Scientist: Which surface does this minibinder cover? The target is a DUF1828 domain-containing protein from unclassified Spirulinaceae, possibly just one domain of it.

Target: MKRAELEALGRSLRRINPSLLRKPADVSTRIWYQGGEPYFDVFVDLKAGEIDWFQVTLRGRFLCWRRDGTGWQTGTTNELQTEVQVLYPASKTVTLDDTLDGQFVHCVQSLLATRADDPLLGRLAAFCTQAYLQVS

Starting binder: MTREEALEEFARLAAEAVGAESFSPLTRHYLEIVGRLEFGPDFQQRATPEELREFAEELAPHLREYLREQ

Predicted complex (target, then binder):
Amino acid sequence: MKRAELEALGRSLRRINPSLLRKPADVSTRIWYQGGEPYFDVFVDLKAGEIDWFQVTLRGRFLCWRRDGTGWQTGTTNELQTEVQVLYPASKTVTLDDTLDGQFVHCVQSLLATRADDPLLGRLAAFCTQAYLQVS
Amino acid sequence: MTREEALEEFARLAAEAVGAESFSPLTRHYLEIVGRLEFGPDFQQRATPEELREFAEELAPHLREYLREQ
């Protein structure tokens, strides 16, 4: 993906007003950024100010991290398919990759890094650097 | 009712609540997300037509704000 496209995708991310968001009972905050195209979303759950979970979806691919010991995962969502159950991003049915997709991790890191003006998105970009160590 | 039919009905009720004729694909995705967050993974099974209408009306001021930012 070219730099100009990464910058456009990053610029398109908008934080959605959280007033109607539901979250797990043990999570203090759930945050949603919607991108400028359908099925491009960032979700973050914070627990006591720390990242408990986050997920990025873009064009049928996803990246997530969970603090529960699962760690980093990449995969393919079924949200663009007509013959499978369509689920919302927070509870998508996904097909996990056998190994992390380093190209997609790099794409997500680069796109989030264009938004260092937003403290949380910048923090997520830095957090994604740890996934590179896992794929190396 | 299928998931797609439930989403179409919800979008219609939301359009009625804010006085819009239709929504862009991006706004329809917003509606999919908020509907799923409110009613869970079994959107079509858990939400009655009355519940969809009530939520669309509750959502209306937030949806108007969302549309202004488009």

Colleague: It covers a patch of strands bearing the target's Trp32, Gln34 and Phe43, flanked by loops and a short helix holding Ser19 and Leu20. The binder meets it with its second and third helices. Structures and outcomes here are all computed, with each effect judged by comparing modelled interfaces.

Scientist: The first step puts R36K and E58D into the binder. What happens?

Colleague: Predicted affinity holds about level. The binder's Arg36 only grazes the target's Tyr88 and Ser91, and lysine still grazes Ser91. Shortening Glu58 removes a faint touch on the target's Leu20. The pose shifts, but both swaps keep their charge and little contact is at stake. The starting design remains the current lead.

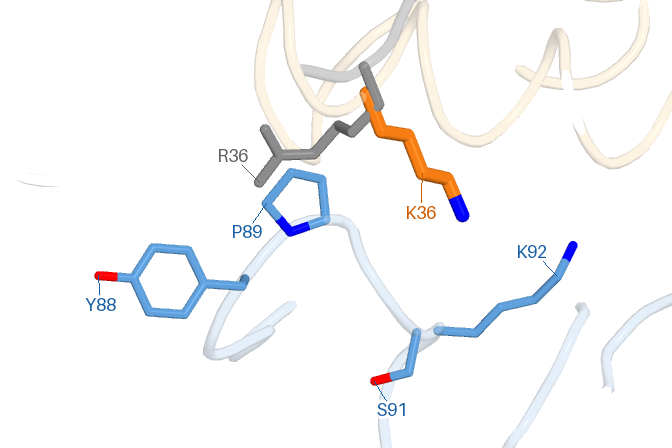
R36K near the target's Tyr88 and Ser91, with the old side chain gray, the new one orange and target residues blue. In every panel, a dashed line is a polar contact in that particular model; only those that persist from model to model count as bonds in the text.

Scientist: What about H29L with H62T?

Colleague: That is a far poorer predicted binder. His29 lies against the target's Pro38, Tyr39 and Asp41, hydrogen bonding to Asp41 and the Tyr39 backbone. His62 bonds to the target's Ser19 and rests on Leu20. The variant has no reliable placement, so its contacts are unknown. Leucine's side chain cannot hydrogen bond, which may matter, but either mutation could be responsible.

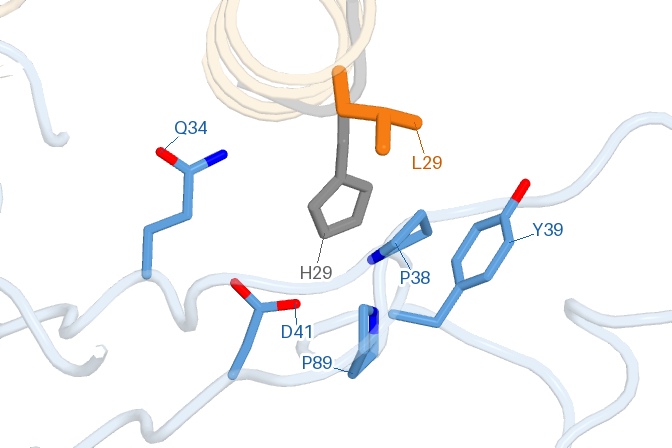
H29L beside the target's Pro38, Tyr39 and Asp41.

Scientist: And L37Y with F55I?

Colleague: The modelled interaction gets weaker. Leu37 brushes the target's Leu21, Arg22 and Arg30, while the larger tyrosine settles against Leu21 and Phe43. The pose shifts, and the binder's Glu65 gains a hydrogen bond to the target's Asn17. These gains don't explain the decline. Neither residue at position 55 makes lasting target contact, so F55I might act through the binder's own packing.

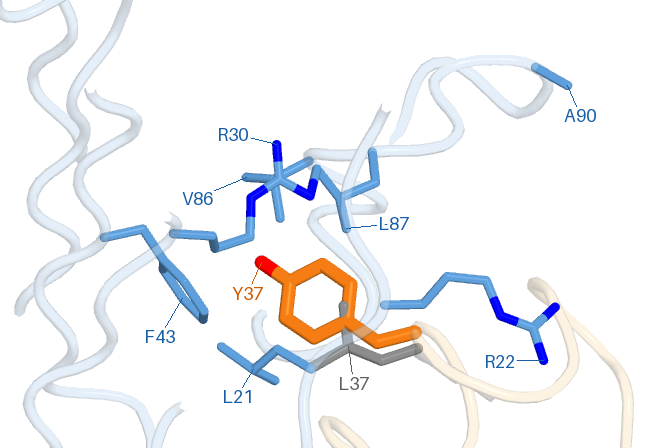
L37Y among the target's Leu21, Arg22, Arg30 and Phe43.

Scientist: How do H29Y and E65Y fare?

Colleague: Predicted affinity falls. Tyr29 keeps the histidine's packing and its bond to the target's Asp41, but loses the bond to the Tyr39 backbone. Tyr65 gives up a light touch on the target's Asn17. The binder also moves, breaking the hydrogen bond from its Leu26 backbone to the target's Gln34. Perhaps the larger ring at 29 fits this loop less well.

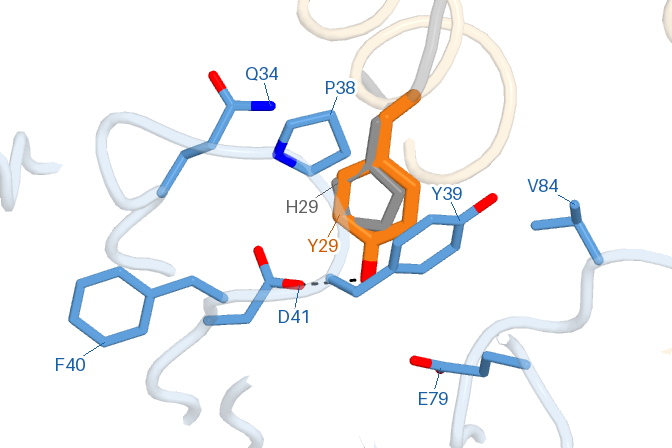
H29Y with the target's Gln34, Pro38, Tyr39 and Asp41.

Scientist: Next is H29F with L37T.

Colleague: The pair is predicted to be severely damaging, and no dependable pose emerges. Phenylalanine offers a ring without the polar atoms that bond His29 to the target's Tyr39 and Asp41. Threonine replaces a leucine that only skims the target. As with H29L, a nonpolar residue at 29 accompanies a large loss, though again a second mutation clouds the cause.

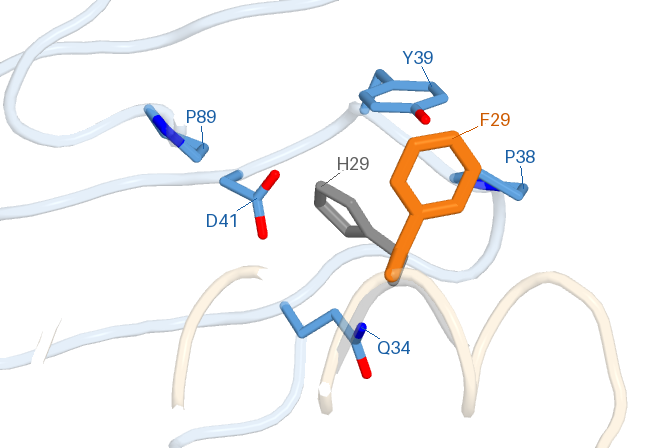
H29F, laid onto the earlier design's pose, near the target's Pro38, Tyr39 and Asp41.

Scientist: What do R36L and E65Q do?

Colleague: They are predicted to be tolerated, with no clear gain. Leu36 loses the arginine's slight contact with the target's Tyr88 and Ser91, and Gln65 brushes Asn17 as glutamate does. Neither charge seems essential in this design, which stays the current lead.

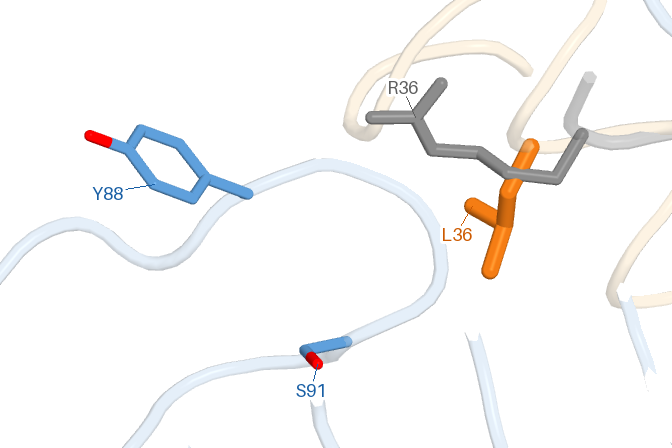
R36L near the target's Tyr88 and Ser91.

Scientist: And L7F with E38D?

Colleague: Predicted affinity barely moves. Glu38 forms a salt bridge and a backbone hydrogen bond with the target's Arg22. In a shifted pose, the shorter aspartate instead lies against Leu20 and bonds to the Leu21 backbone, while the binder's Glu65 reaches Asn17. The new contacts may offset the old. In the first helix, position 7 merely trades a graze of the target's Tyr88 for one of Leu87.

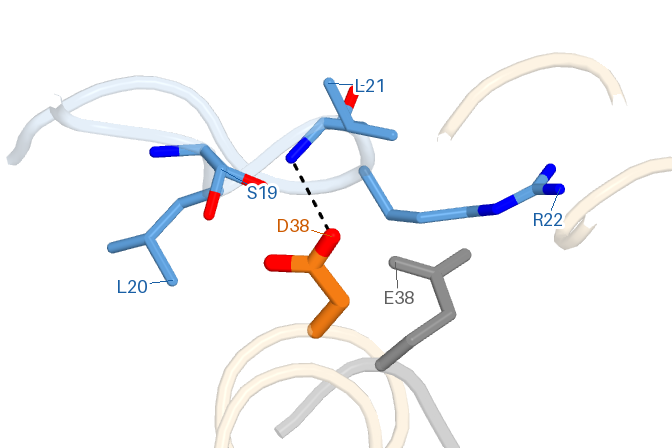
E38D, with the old binder laid onto the new pose, beside the target's Leu20, Leu21 and Arg22.

Scientist: What comes of I33V and G35L?

Colleague: The modelled interaction gets stronger, and this becomes the current lead. Valine, one carbon smaller than isoleucine, still sits on the target's Trp32 and Phe43, an aromatic surface suited to hydrophobic side chains. Position 35 makes no stable target contact either way, but leucine favors a helix more than glycine does and may steady it. The binder's Arg36 now meets the target's Ser91 and Lys92, bonding to the Ser91 backbone. The two mutations' shares can't be separated.

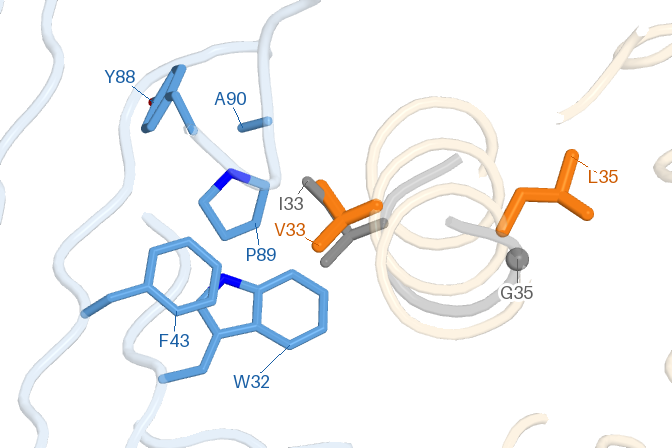
I33V and G35L with the target's Trp32, Phe43 and Tyr88.

Scientist: On that background, what about H29R and H62N?

Colleague: Predicted affinity is about unchanged, so neither is kept. Arg29 retains only packing on the target's Tyr39, while Asn62 preserves the contacts with Ser19 and Leu20. As the pose shifts, the binder's Arg36 loses its new contacts, but its Tyr30, Leu37 and Glu58 reach the target's Ile16, Leu21 and Leu20, respectively. Evidently the hydrogen bonds of His29 can be traded away.

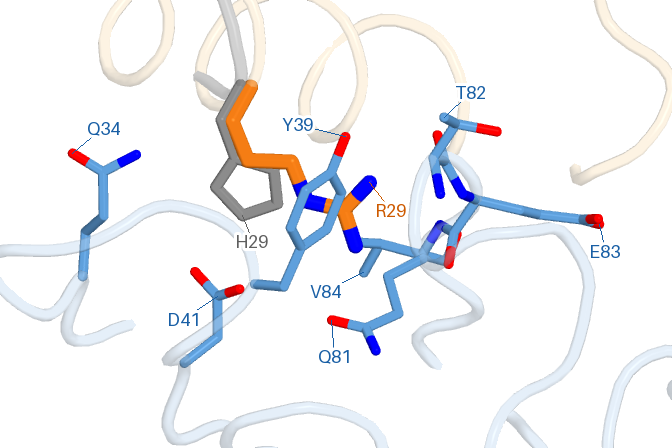
H29R near the target's Gln34, Tyr39 and Asp41.

Scientist: And H29S with H62Y?

Colleague: This is a better predicted binder, and the new current lead. Serine lets go of the target's Asp41 but keeps Pro38, Tyr39 and the Tyr39 backbone bond. Tyr62 still bonds to the target's Ser19 and spreads across Asn17, Ser19 and Leu20. The binder's Tyr30, Leu37 and Glu58 gain the same contacts as in the previous step, though Leu37 leaves the target's Pro89. A small residue by the loop and a broad ring by the helix may together seat the binder more closely.

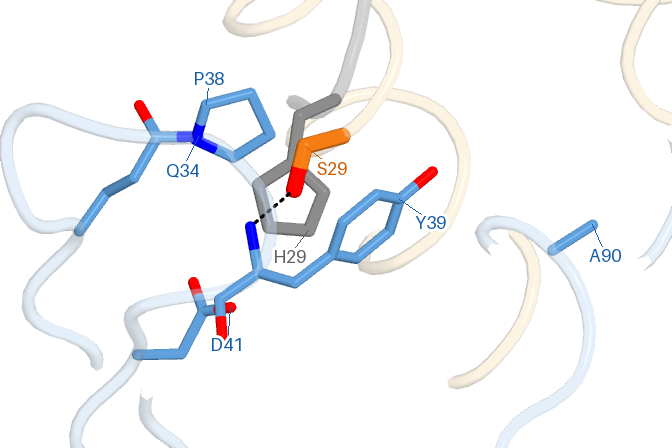
H29S beside the target's Pro38, Tyr39 and Asp41.

Scientist: The next step makes S29T and Y30F.

Colleague: Down goes the predicted affinity. Threonine still lies against the target's Pro38 and Tyr39, but bonds to Gln34 instead of the Tyr39 backbone. Phe30 keeps the target's Trp32 and exchanges Ile16 for Leu20. The binder's Leu37 loses its packing on Leu21, and its Glu58 and Leu59 lose theirs on Leu20. That loosening may account for the drop.

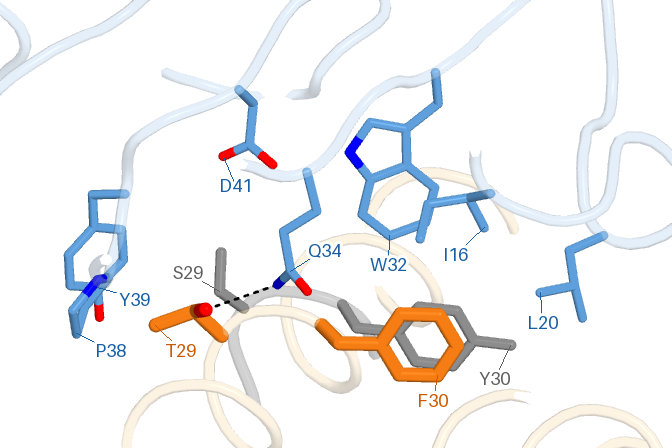
S29T and Y30F among the target's Ile16, Leu20, Trp32, Gln34 and Tyr39.

Scientist: What if Y30F comes with E32H?

Colleague: That combination is predicted to be advantageous and becomes the current lead. Phe30, lacking tyrosine's hydroxyl, nestles among the target's hydrophobic Ile16, Leu20 and Trp32. The binder's His32 keeps glutamate's hydrogen bond to the target's Tyr39 and now packs against that residue instead of Ala90. The pose shifts, costing Ser29 its bond to the Tyr39 backbone, and Leu37 and Glu58 their packing. Since Y30F appears in both steps, its partner mutation seems to decide the difference.

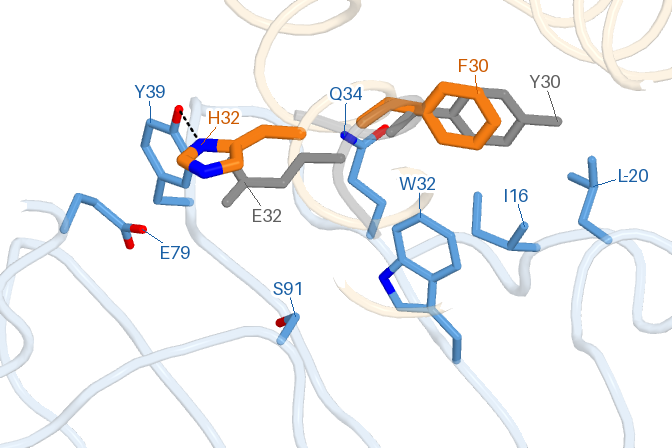
E32H and Y30F with the target's Ile16, Leu20, Trp32 and Tyr39.

Scientist: How about R36A and E69V?

Colleague: The modelled interaction stays much the same, and the current lead stands. Arg36 by now forms a salt bridge with the target's Glu79, whereas alanine simply rests on Ser91, so that bridge looks dispensable. Position 69 bonds to the target's Arg14 through its backbone, which valine does too.

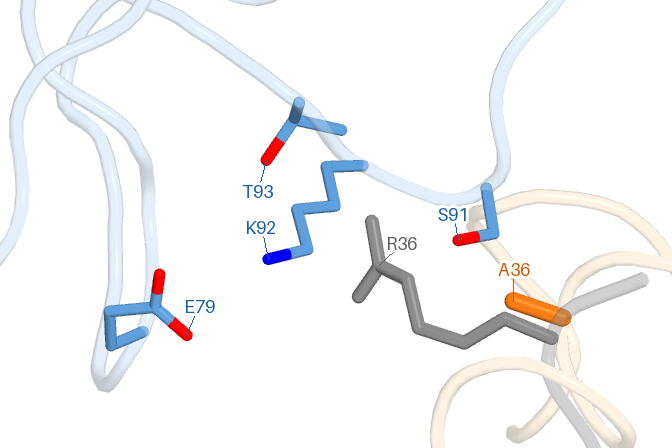
R36A near the target's Glu79 and Ser91.

Scientist: And S29H with H32M?

Colleague: Together they make a poorer predicted binder. His29 restores hydrogen bonds to the target's Asp41 and Tyr39 backbone, and the binder's Leu26 gains contact with Pro38. Methionine, however, loses both the packing and the bond that His32 makes with Tyr39. That loss may outweigh the gains, although the returning histidine could also contribute.

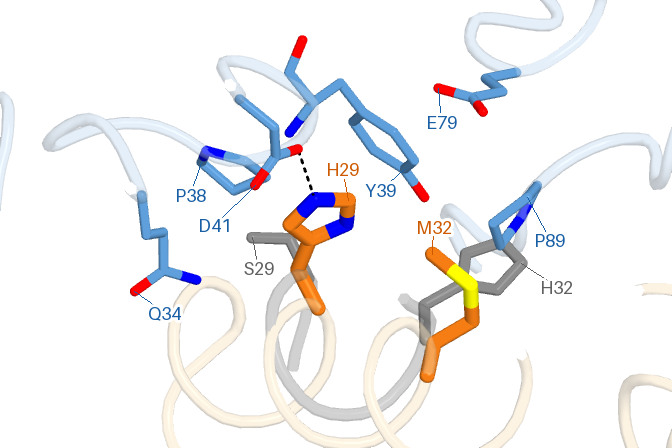
S29H and H32M around the target's Pro38, Tyr39 and Asp41.

Scientist: What follows from L26Q and R36T?

Colleague: They are predicted to be damaging. Gln26 keeps leucine's contacts with the target's Gln34, Gly36 and Glu37, adding hydrogen bonds to Gln34 and the backbones of Gly35 and Glu37. Thr36 swaps the bridge to the target's Glu79 for packing on Tyr88. With the pose shifted, the binder's Ser29 regains its bond to Tyr39, but its Glu69 loses Arg14. The contacts give no clear explanation, though new hydrogen bonds may not repay the cost of pulling a polar group out of water.

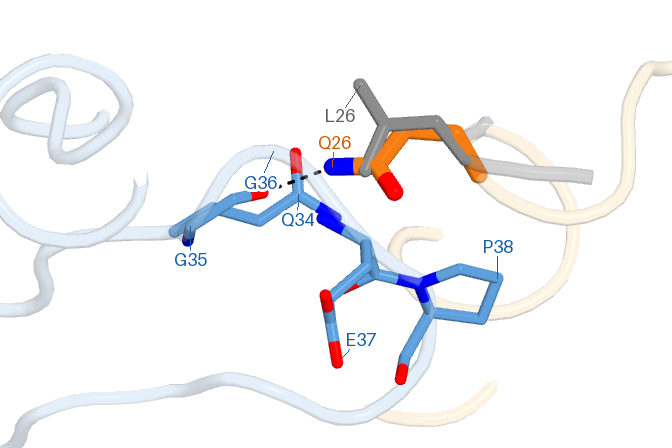
L26Q against the target's Gln34, Gly35, Gly36 and Glu37.

Scientist: And E38Y with E69D?

Colleague: Predicted affinity shows no real change. Tyr38 only brushes the target's Arg22, giving up the salt bridge, and Asp69 has no lasting contact with Arg14. Both links seem to add little, perhaps because water competes for exposed polar groups.

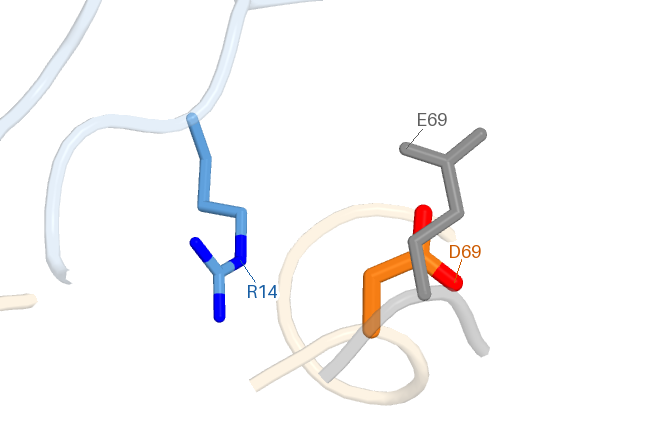
E69D near the target's Arg14.

Scientist: Which design comes out best overall?

Colleague: The one carrying I33V, G35L, H29S, H62Y, Y30F and E32H. It is a far better predicted binder than the start, with a confidently modelled interface.

Final binder: MTREEALEEFARLAAEAVGAESFSPLTRSFLHVVLRLEFGPDFQQRATPEELREFAEELAPYLREYLREQ

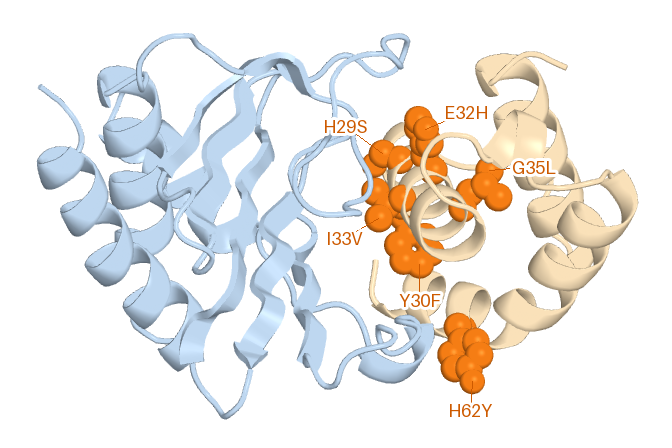
The final complex, with the target pale blue, the binder pale orange and side chains that differ from the start as orange spheres.

Scientist: So what does this target want from a binder?

Colleague: The predictions favor a hydrophobic center, with the binder's Phe30, Val33 and Val34 on the target's Trp32, and the first two also covering Ile16, Leu20 and Phe43. Along the target's loop from Gly35 to Tyr39, they favor leucine at binder position 26, a small polar serine at 29, and a histidine at 32 that both packs and bonds with Tyr39. On the third helix, the binder's Tyr62 covers the target's Ser19 and Leu20, while its Tyr66, never varied, meets Ile16 and Gln34. Helix-friendly leucine at 35 may help indirectly.

The charged side chains at binder positions 36, 38 and 69 look replaceable. The predictions argue most against leucine or phenylalanine at 29, and also against tyrosine or threonine there, methionine at 32, glutamine at 26 and tyrosine at 37. Each comes paired with another mutation, so these warnings are provisional. Overall, the predictions favor side chains that fit together as a set, and extra hydrogen bonds are no guarantee of higher predicted affinity.